Substitutions in a minibinder against a DUF5071 domain-containing protein

The target is a DUF5071 domain-containing protein with the sequence: MELSEVKRLMKNLSWNMPQEVQLSAIRELTTIDDEYTPLLIQDTEKHCWENAVKVLNKIGYPRNRLAIPCLIELMQDMNWPGVPTAIEILKSIDKSVIVPHIEASLIKAAEDDDRMWIGGIQRLIDILQISESDFHDKEVYKLLKLSDW

The starting binder has the sequence: RLRRLRKAVDRAERRAAQRVLDALRERAEARGFTEEKKFEVKEQILKILYERFRGLFKEESLREGPAVIEERASKMTPEELRAIAERAVEILQ

Predicted starting complex, target first:
């Protein structure tokens, strides 16, 4: 599927569209090339994200691997659309795949002084049962102390 | 382009909410809550903050930008903070 068709279908993920249009877009977007999977979140708005994460869940791992950083970015606000399903996707993937992305996100969140995102990541690793021993870089694990609560 | 502006405004809202959370953190710590209870309380406080400021922040972000939102949040009065804290205490019960 060409990029222009992907972008057209992504507009139909909006919760403002008729339900049959949303369901059709979800079904069609499961066939996109893996390289386009991050665009489902990066190139859309909040009113699309619940459906965007549903597409990523239907695609499944390993095809959705390039969108893992986007799913962790949703932890910036645990009240955002799509967060519960994003957590389910991340739970279904082996910790050894997820941890490097968590480490990269913690570094970026700390550089940006984004303590709410660090707090969301703390909640995520608690849900995923990731501990300090799972981290490749223990100094990155210490960044969790910057969490808002 | 508009997406980038909206993301910057969302970031400014989260930073403003963070200032309120920081002001309430010592009260939450003094209560000795479990980590699960802390998360629940934080989530409820964020819902209160977003509801109280949601319409203002969204409309203002399209016209004035994220710096105005951060300035307004930094100028929250002791009365506004007390009202949020009192609501949070009710949730903590």
């Amino acid at each position: 599927m060409e990029l222009s068709e992907v972008k057209r279908l992504m507009k139909n993920l909006s919760w403002n569209m008729p339900q049959e249009v949303q369901l059709s877009a979800i079904r069609e977007l499961t066939t996109i090339d893996d390289e386009y999977t991050p665009l489902l979140i990066q190139d859309t708005e909040k009113h699309c994200w619940e459906n965007a994460v549903k597409v990523l869940n239907k695609i499944g791992y390993p095809r959705n691997r390039l969108a893992i950083p986007c799913l962790i970015e949703l932890m910036q606000d645990m009240n955002w659309p799509g967060v519960p399903t994003a957590i389910e996707i991340l739970k279904s993937i082996d910790k050894s795949v997820i941890v490097p992305h968590i480490e990269a996100s913690l570094i970026k969140a700390a550089e940006d002084d984004d303590r709410m995102w660090i707090g969301g990541i703390q909640r995520l690793i608690d849900i995923l049962q990731i501990s300090e021993s799972d981290f490749h870089d223990k100094e990155v694990y210490k960044l969790l102390k910057l969490s808002d609560w | 382009r508009l997406r980038r502006l909206r993301k910057a405004v969302d970031r400014a809202e989260r930073r403003a909410a963070q200032r309120v959370l920081d002001a309430l953190r010592e009260r939450a710590e003094a209560r000795g809550f479990t980590e699960e209870k802390k998360f629940e309380v934080k989530e409820q406080i964020l819902k209160i903050l977003y509801e109280r400021f949601r319409g203002l922040f969204k409309e203002e972000s399209l016209r004035e930008g994220p710096a105005v939102i951060e300035e307004r949040a930094s100028k929250m009065t002791p009365e506004e903070l007390r009202a949020i804290a009192e609501r949070a205490v009710e949730i903590l019960q």

All structures and binding outcomes described here are computed, and none is measured.

The first candidate carries Arg3→Asn in binder helix 1 and is predicted to bind about as well as the starting design, which remains the reference. Arg3 lies against target Asp43 and Glu45 and forms a salt bridge with Asp43, whereas asparagine only grazes target Gln42 and Asp43. This charge pair therefore appears dispensable.

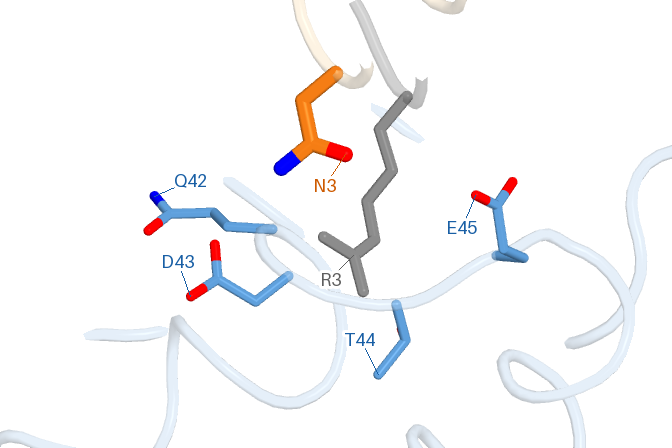
Arg3→Asn near target Gln42, Asp43 and Glu45, with the old side chain gray, the new one orange and target residues blue. Dashes in these pictures mark polar contacts in a single prediction; the discussion ignores those that don't recur across predictions.

With Asp22→Gln in helix 1 and Lys42→Trp in helix 2, predicted affinity decreases. In the reference, Asp22 pairs with target Arg115, while Lys42 pairs with target Asp148 and rests against Trp149. The candidate cannot be placed reliably on the target. Lost charge pairing or the bulk of tryptophan could be responsible.

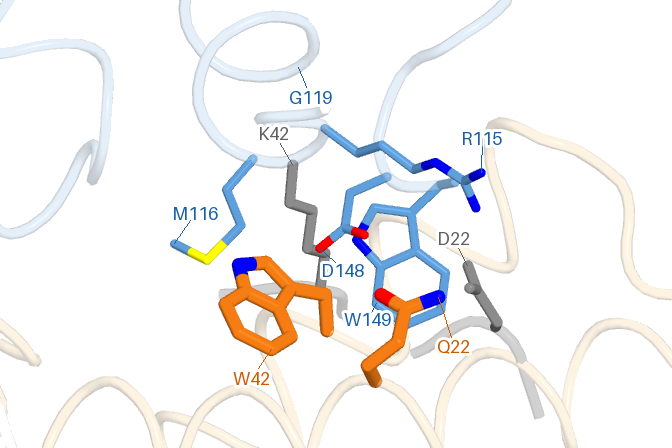
Lys42→Trp and Asp22→Gln with target Arg115, Asp148 and Trp149.

For Gln18→Tyr with Arg25→Leu, both in helix 1, the computed result is a loss of binding. Gln18 contacts target Arg115 and Asp148 and hydrogen-bonds to the Met116 backbone, and Arg25 leans on target Trp149. The new contacts are uncertain, and the two effects cannot be separated.

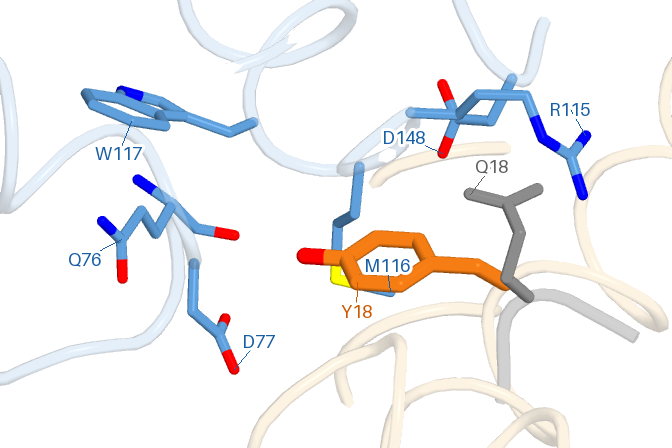
Gln18→Tyr overlaid on the reference pose, with target Arg115, Met116 and Asp148.

When Arg25→Leu instead accompanies Glu43→Asp in helix 2, modelled engagement of the target wanes. No dependable bound structure emerges. Glu43 only brushes target Met78 and Asn79, so disturbing the contact of Arg25 with target Trp149 is a plausible cause, although neither substitution is tested alone.

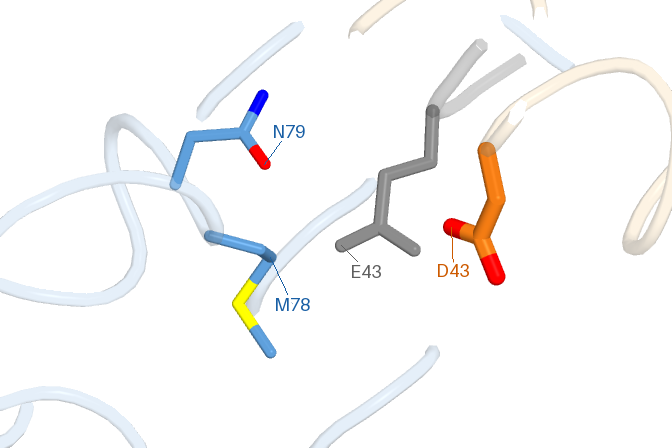
Glu43→Asp overlaid on the reference pose, with target Met78 and Asn79.

Arg14→Thr in helix 1 with Ile45→Phe in helix 2 diminishes predicted binding. Arg14 hydrogen-bonds to target Gln76, lies against Met116 and pairs with Asp114, while Ile45 touches target Trp149. The candidate's orientation is unresolved, but threonine lacks arginine's reach and charge, and phenylalanine may crowd the tryptophan.

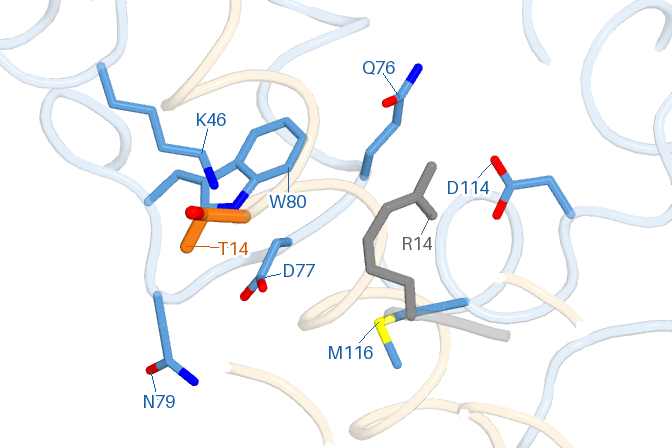
Arg14→Thr overlaid on the reference pose, with target Gln76, Asp114 and Met116.

Versus the reference, the candidate with Gln18→Phe alone is expected to be the weaker binder. Its contacts cannot be assigned with confidence. A rigid, nonpolar ring may fit poorly where the slender, polar glutamine meets target Arg115 and Asp148.

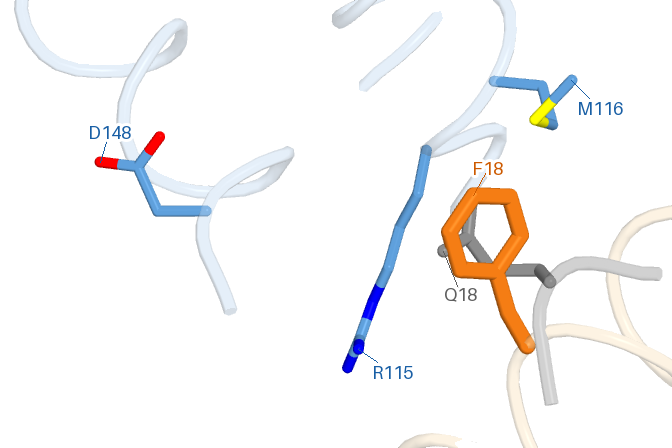
Gln18→Phe with target Arg115, Met116 and Asp148.

With Lys42→Tyr, computed affinity falls below that of the reference. The complex is poorly defined, but tyrosine cannot reproduce lysine's salt bridge to target Asp148, and its ring may be hard to accommodate beside Trp149.

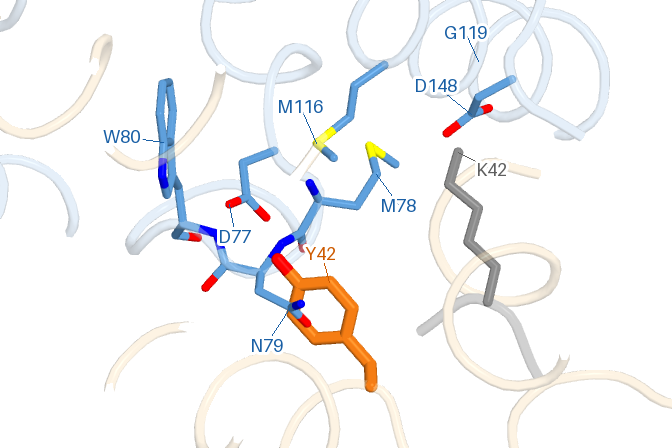
Lys42→Tyr overlaid on the reference pose, with target Met78, Met116 and Asp148.

For Arg14→Lys with Asp22→Glu, the predicted result is a loss relative to the reference. Both retain the charges that pair with target Asp114 and Arg115, respectively, yet no reliable binding mode results. Geometry may matter as well as charge: lysine lacks arginine's planar array of hydrogen-bond donors, and glutamate extends the acid by one carbon.

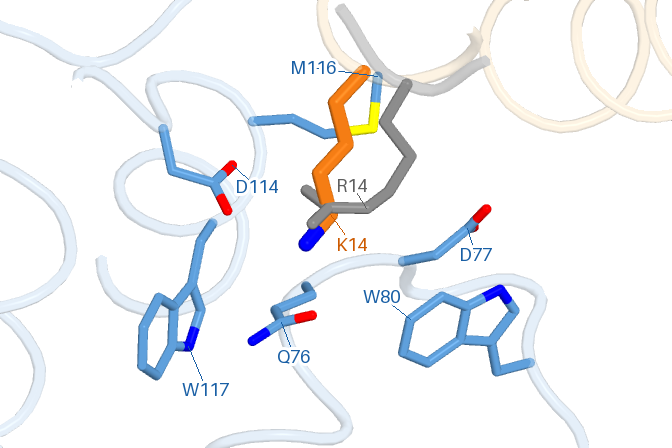
Arg14→Lys overlaid on the reference pose, with target Gln76, Asp114 and Met116.

Engagement by the candidate carrying Ala17→Glu and Leu21→Lys in helix 1 is expected to weaken. Ala17 scarcely reaches target Met116, while Leu21 meets target Trp149 through packing and a backbone hydrogen bond. The new side chains cannot be located reliably, but placing charges beside these largely nonpolar residues is plausibly unfavorable.

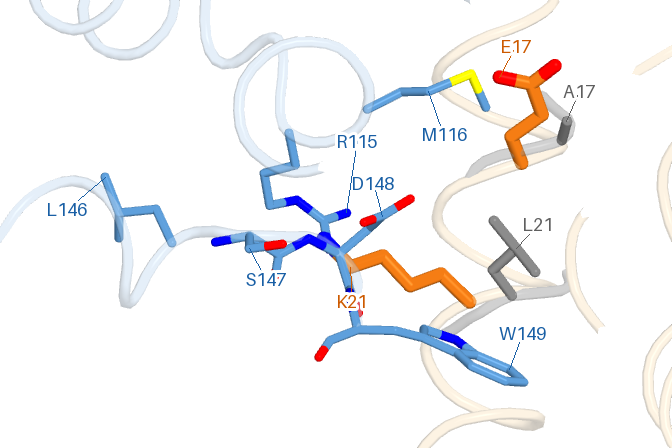
Leu21→Lys and Ala17→Glu overlaid on the reference pose, with target Met116, Asp148 and Trp149.

Lys42→Ile reduces modelled binding and leaves the bound arrangement in doubt. Isoleucine is uncharged and branches close to the backbone. Together with the aromatic replacements, it suggests that a long, flexible, positive side chain suits the space by target Asp148 and Trp149.

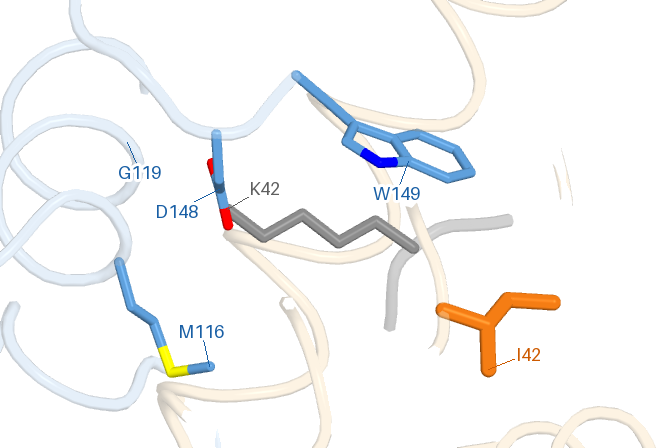
Lys42→Ile overlaid on the reference pose, with target Asp148 and Trp149.

Compared with the reference, the candidate combining Glu43→Gln and Leu46→Ala in helix 2 is predicted to bind more weakly. Glu43 makes only marginal contact with target Met78 and Asn79, whereas Leu46 sits against target Met116. Alanine may leave that methionine poorly covered, although no trustworthy model of the complex confirms this.

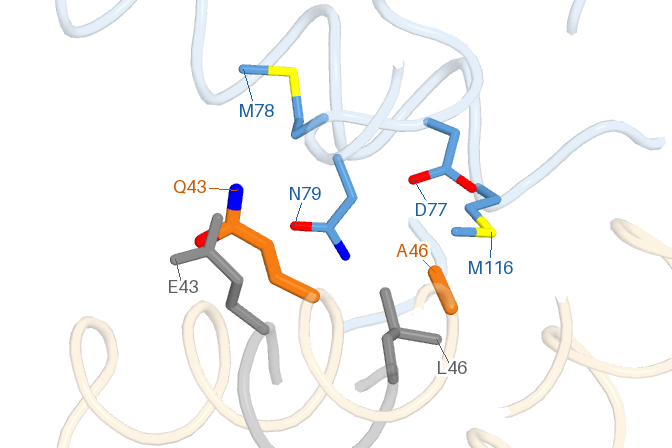
Glu43→Gln and Leu46→Ala with target Met78, Asn79 and Met116.

With Gln18→Asn, predicted affinity decreases, and the binder's placement is uncertain. Asparagine keeps the amide but is one carbon shorter, so it may not reach target Arg115 and Asp148. Given the aromatic candidates as well, binder position 18 seems sensitive to both length and shape.

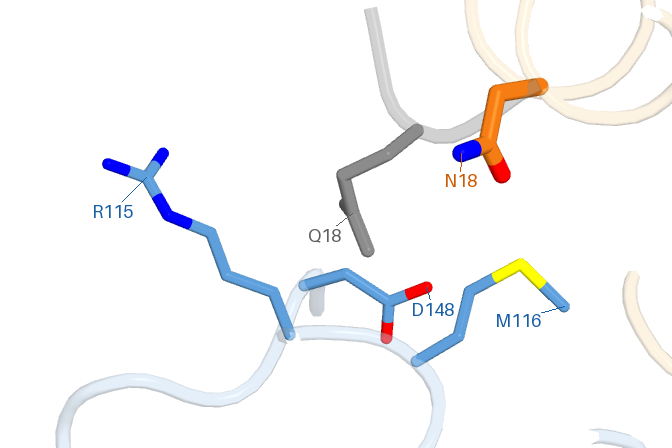
Gln18→Asn with target Arg115, Met116 and Asp148.

For Arg11→Leu in helix 1 with Glu43→Gln, the computed result is a large gain in binding over the reference. Arg11 forms a salt bridge with target Asp114 and a hydrogen bond to the Asp112 backbone; leucine simply rests against Asp114. Gln43 packs against and hydrogen-bonds to target loop residue Asn79, which glutamate hardly touches. An amide both donates and accepts hydrogen bonds, which may suit that partner.

Elsewhere, binder Lys7 gains a salt bridge to target Glu73, and binder Leu21 and Leu24 gain packing with target Asp148 and Trp149, respectively. The hydrogen bonds of binder Gln18 and Leu21 disappear, as does the packing of Lys42 against target Trp149. Neither substitution can be credited alone, but the result suggests that Leu46→Ala caused the earlier loss in its pairing with Glu43→Gln. Leu11 and Gln43 are carried forward in the new reference.

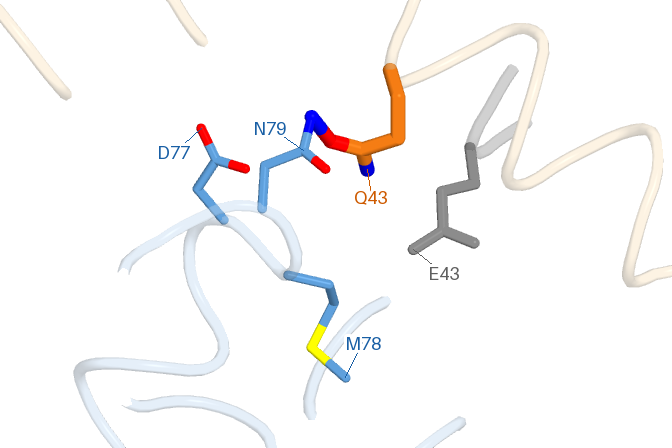
Glu43→Gln with target Asp77, Met78 and Asn79.

With Leu46→Ile in helix 2 and Ala85→Phe in helix 4, predicted engagement intensifies greatly. Isoleucine keeps the nonpolar contact with target Met116 while changing its shape, and neither residue at position 85 contacts the target steadily. Binder Lys47 now meets target Asn79, and Leu21 and Lys42 recover their lost interactions with target Trp149. Binder Lys7 loses its salt bridge, and Asp10 and Leu21 lose packing with target Trp80 and Asp148, respectively. These exchanges do not clearly explain so large a gain or show which substitution provides it. Both pass into the new reference.

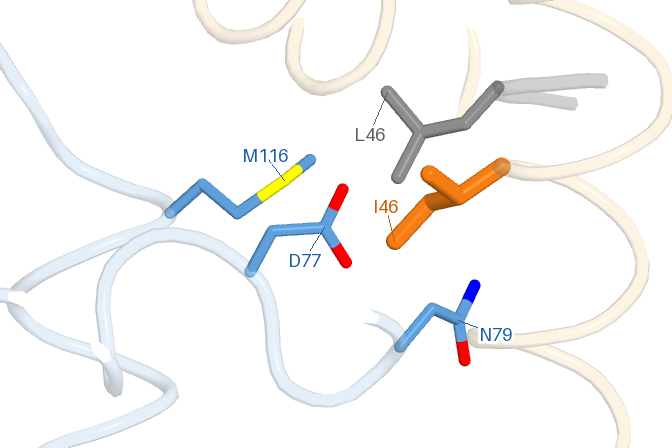
Leu46→Ile with target Asp77, Asn79 and Met116.

Glu13→Phe in helix 1 enhances predicted binding, and this candidate becomes the reference. Neither side chain makes a persistent target contact, so direct interactions do not explain the result. A close approach between binder Arg54 and target Lys46, both positive, disappears, which may indicate an indirect effect.

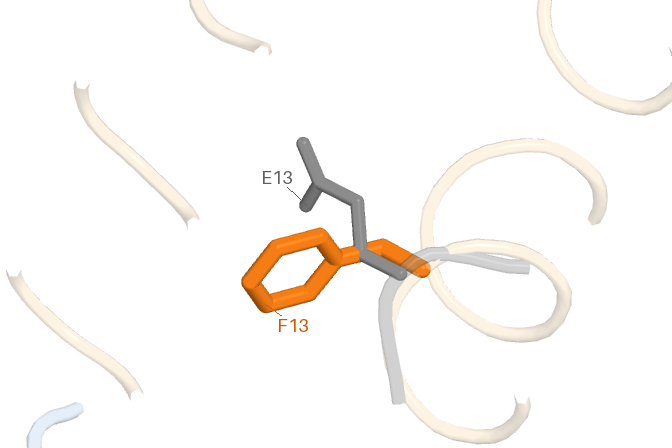
Glu13→Phe, with no target residue close enough to be drawn.

The best design overall carries Arg11→Leu, Glu13→Phe, Glu43→Gln, Leu46→Ile and Ala85→Phe. It is predicted to bind far better than the starting design, with a confidently modelled interface. Its sequence is: RLRRLRKAVDLAFRRAAQRVLDALRERAEARGFTEEKKFEVKQQIIKILYERFRGLFKEESLREGPAVIEERASKMTPEELRAIFERAVEILQ

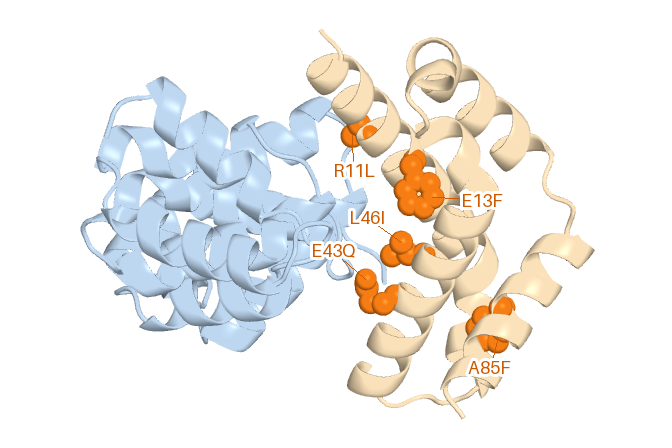
The final complex, with the target pale blue, the binder pale orange and side chains that differ from the start as orange spheres.

The predictions favor a binder whose first two helices cover nonpolar target residues and surround them with matched polar groups. Binder Leu21, Arg25, Ala28, Val41 and Lys42 gather around target Trp149, while Ile46 covers target Met116 and Phe39 meets target Met78. Binder Asp10, Arg14, Asp22 and Glu36 pair with target Lys46, Asp114, Arg115 and Arg123, respectively. Single substitutions support glutamine at binder position 18, lysine at 42 (although its salt bridge is not evident in the best design) and phenylalanine at 13, outside the interface. Position 3 tolerates asparagine. Leu11 with Gln43, whose amide meets target Asn79, and Ile46 with Phe85 are supported only as pairs.

The predictions disfavor rings or a shorter amide at binder position 18, and aromatic or branched residues at 42. With less certainty, because these changes come in pairs, they also disfavor replacing Arg14, Asp22 or Arg25, adding charge at 17 and 21, and shrinking position 46 to alanine.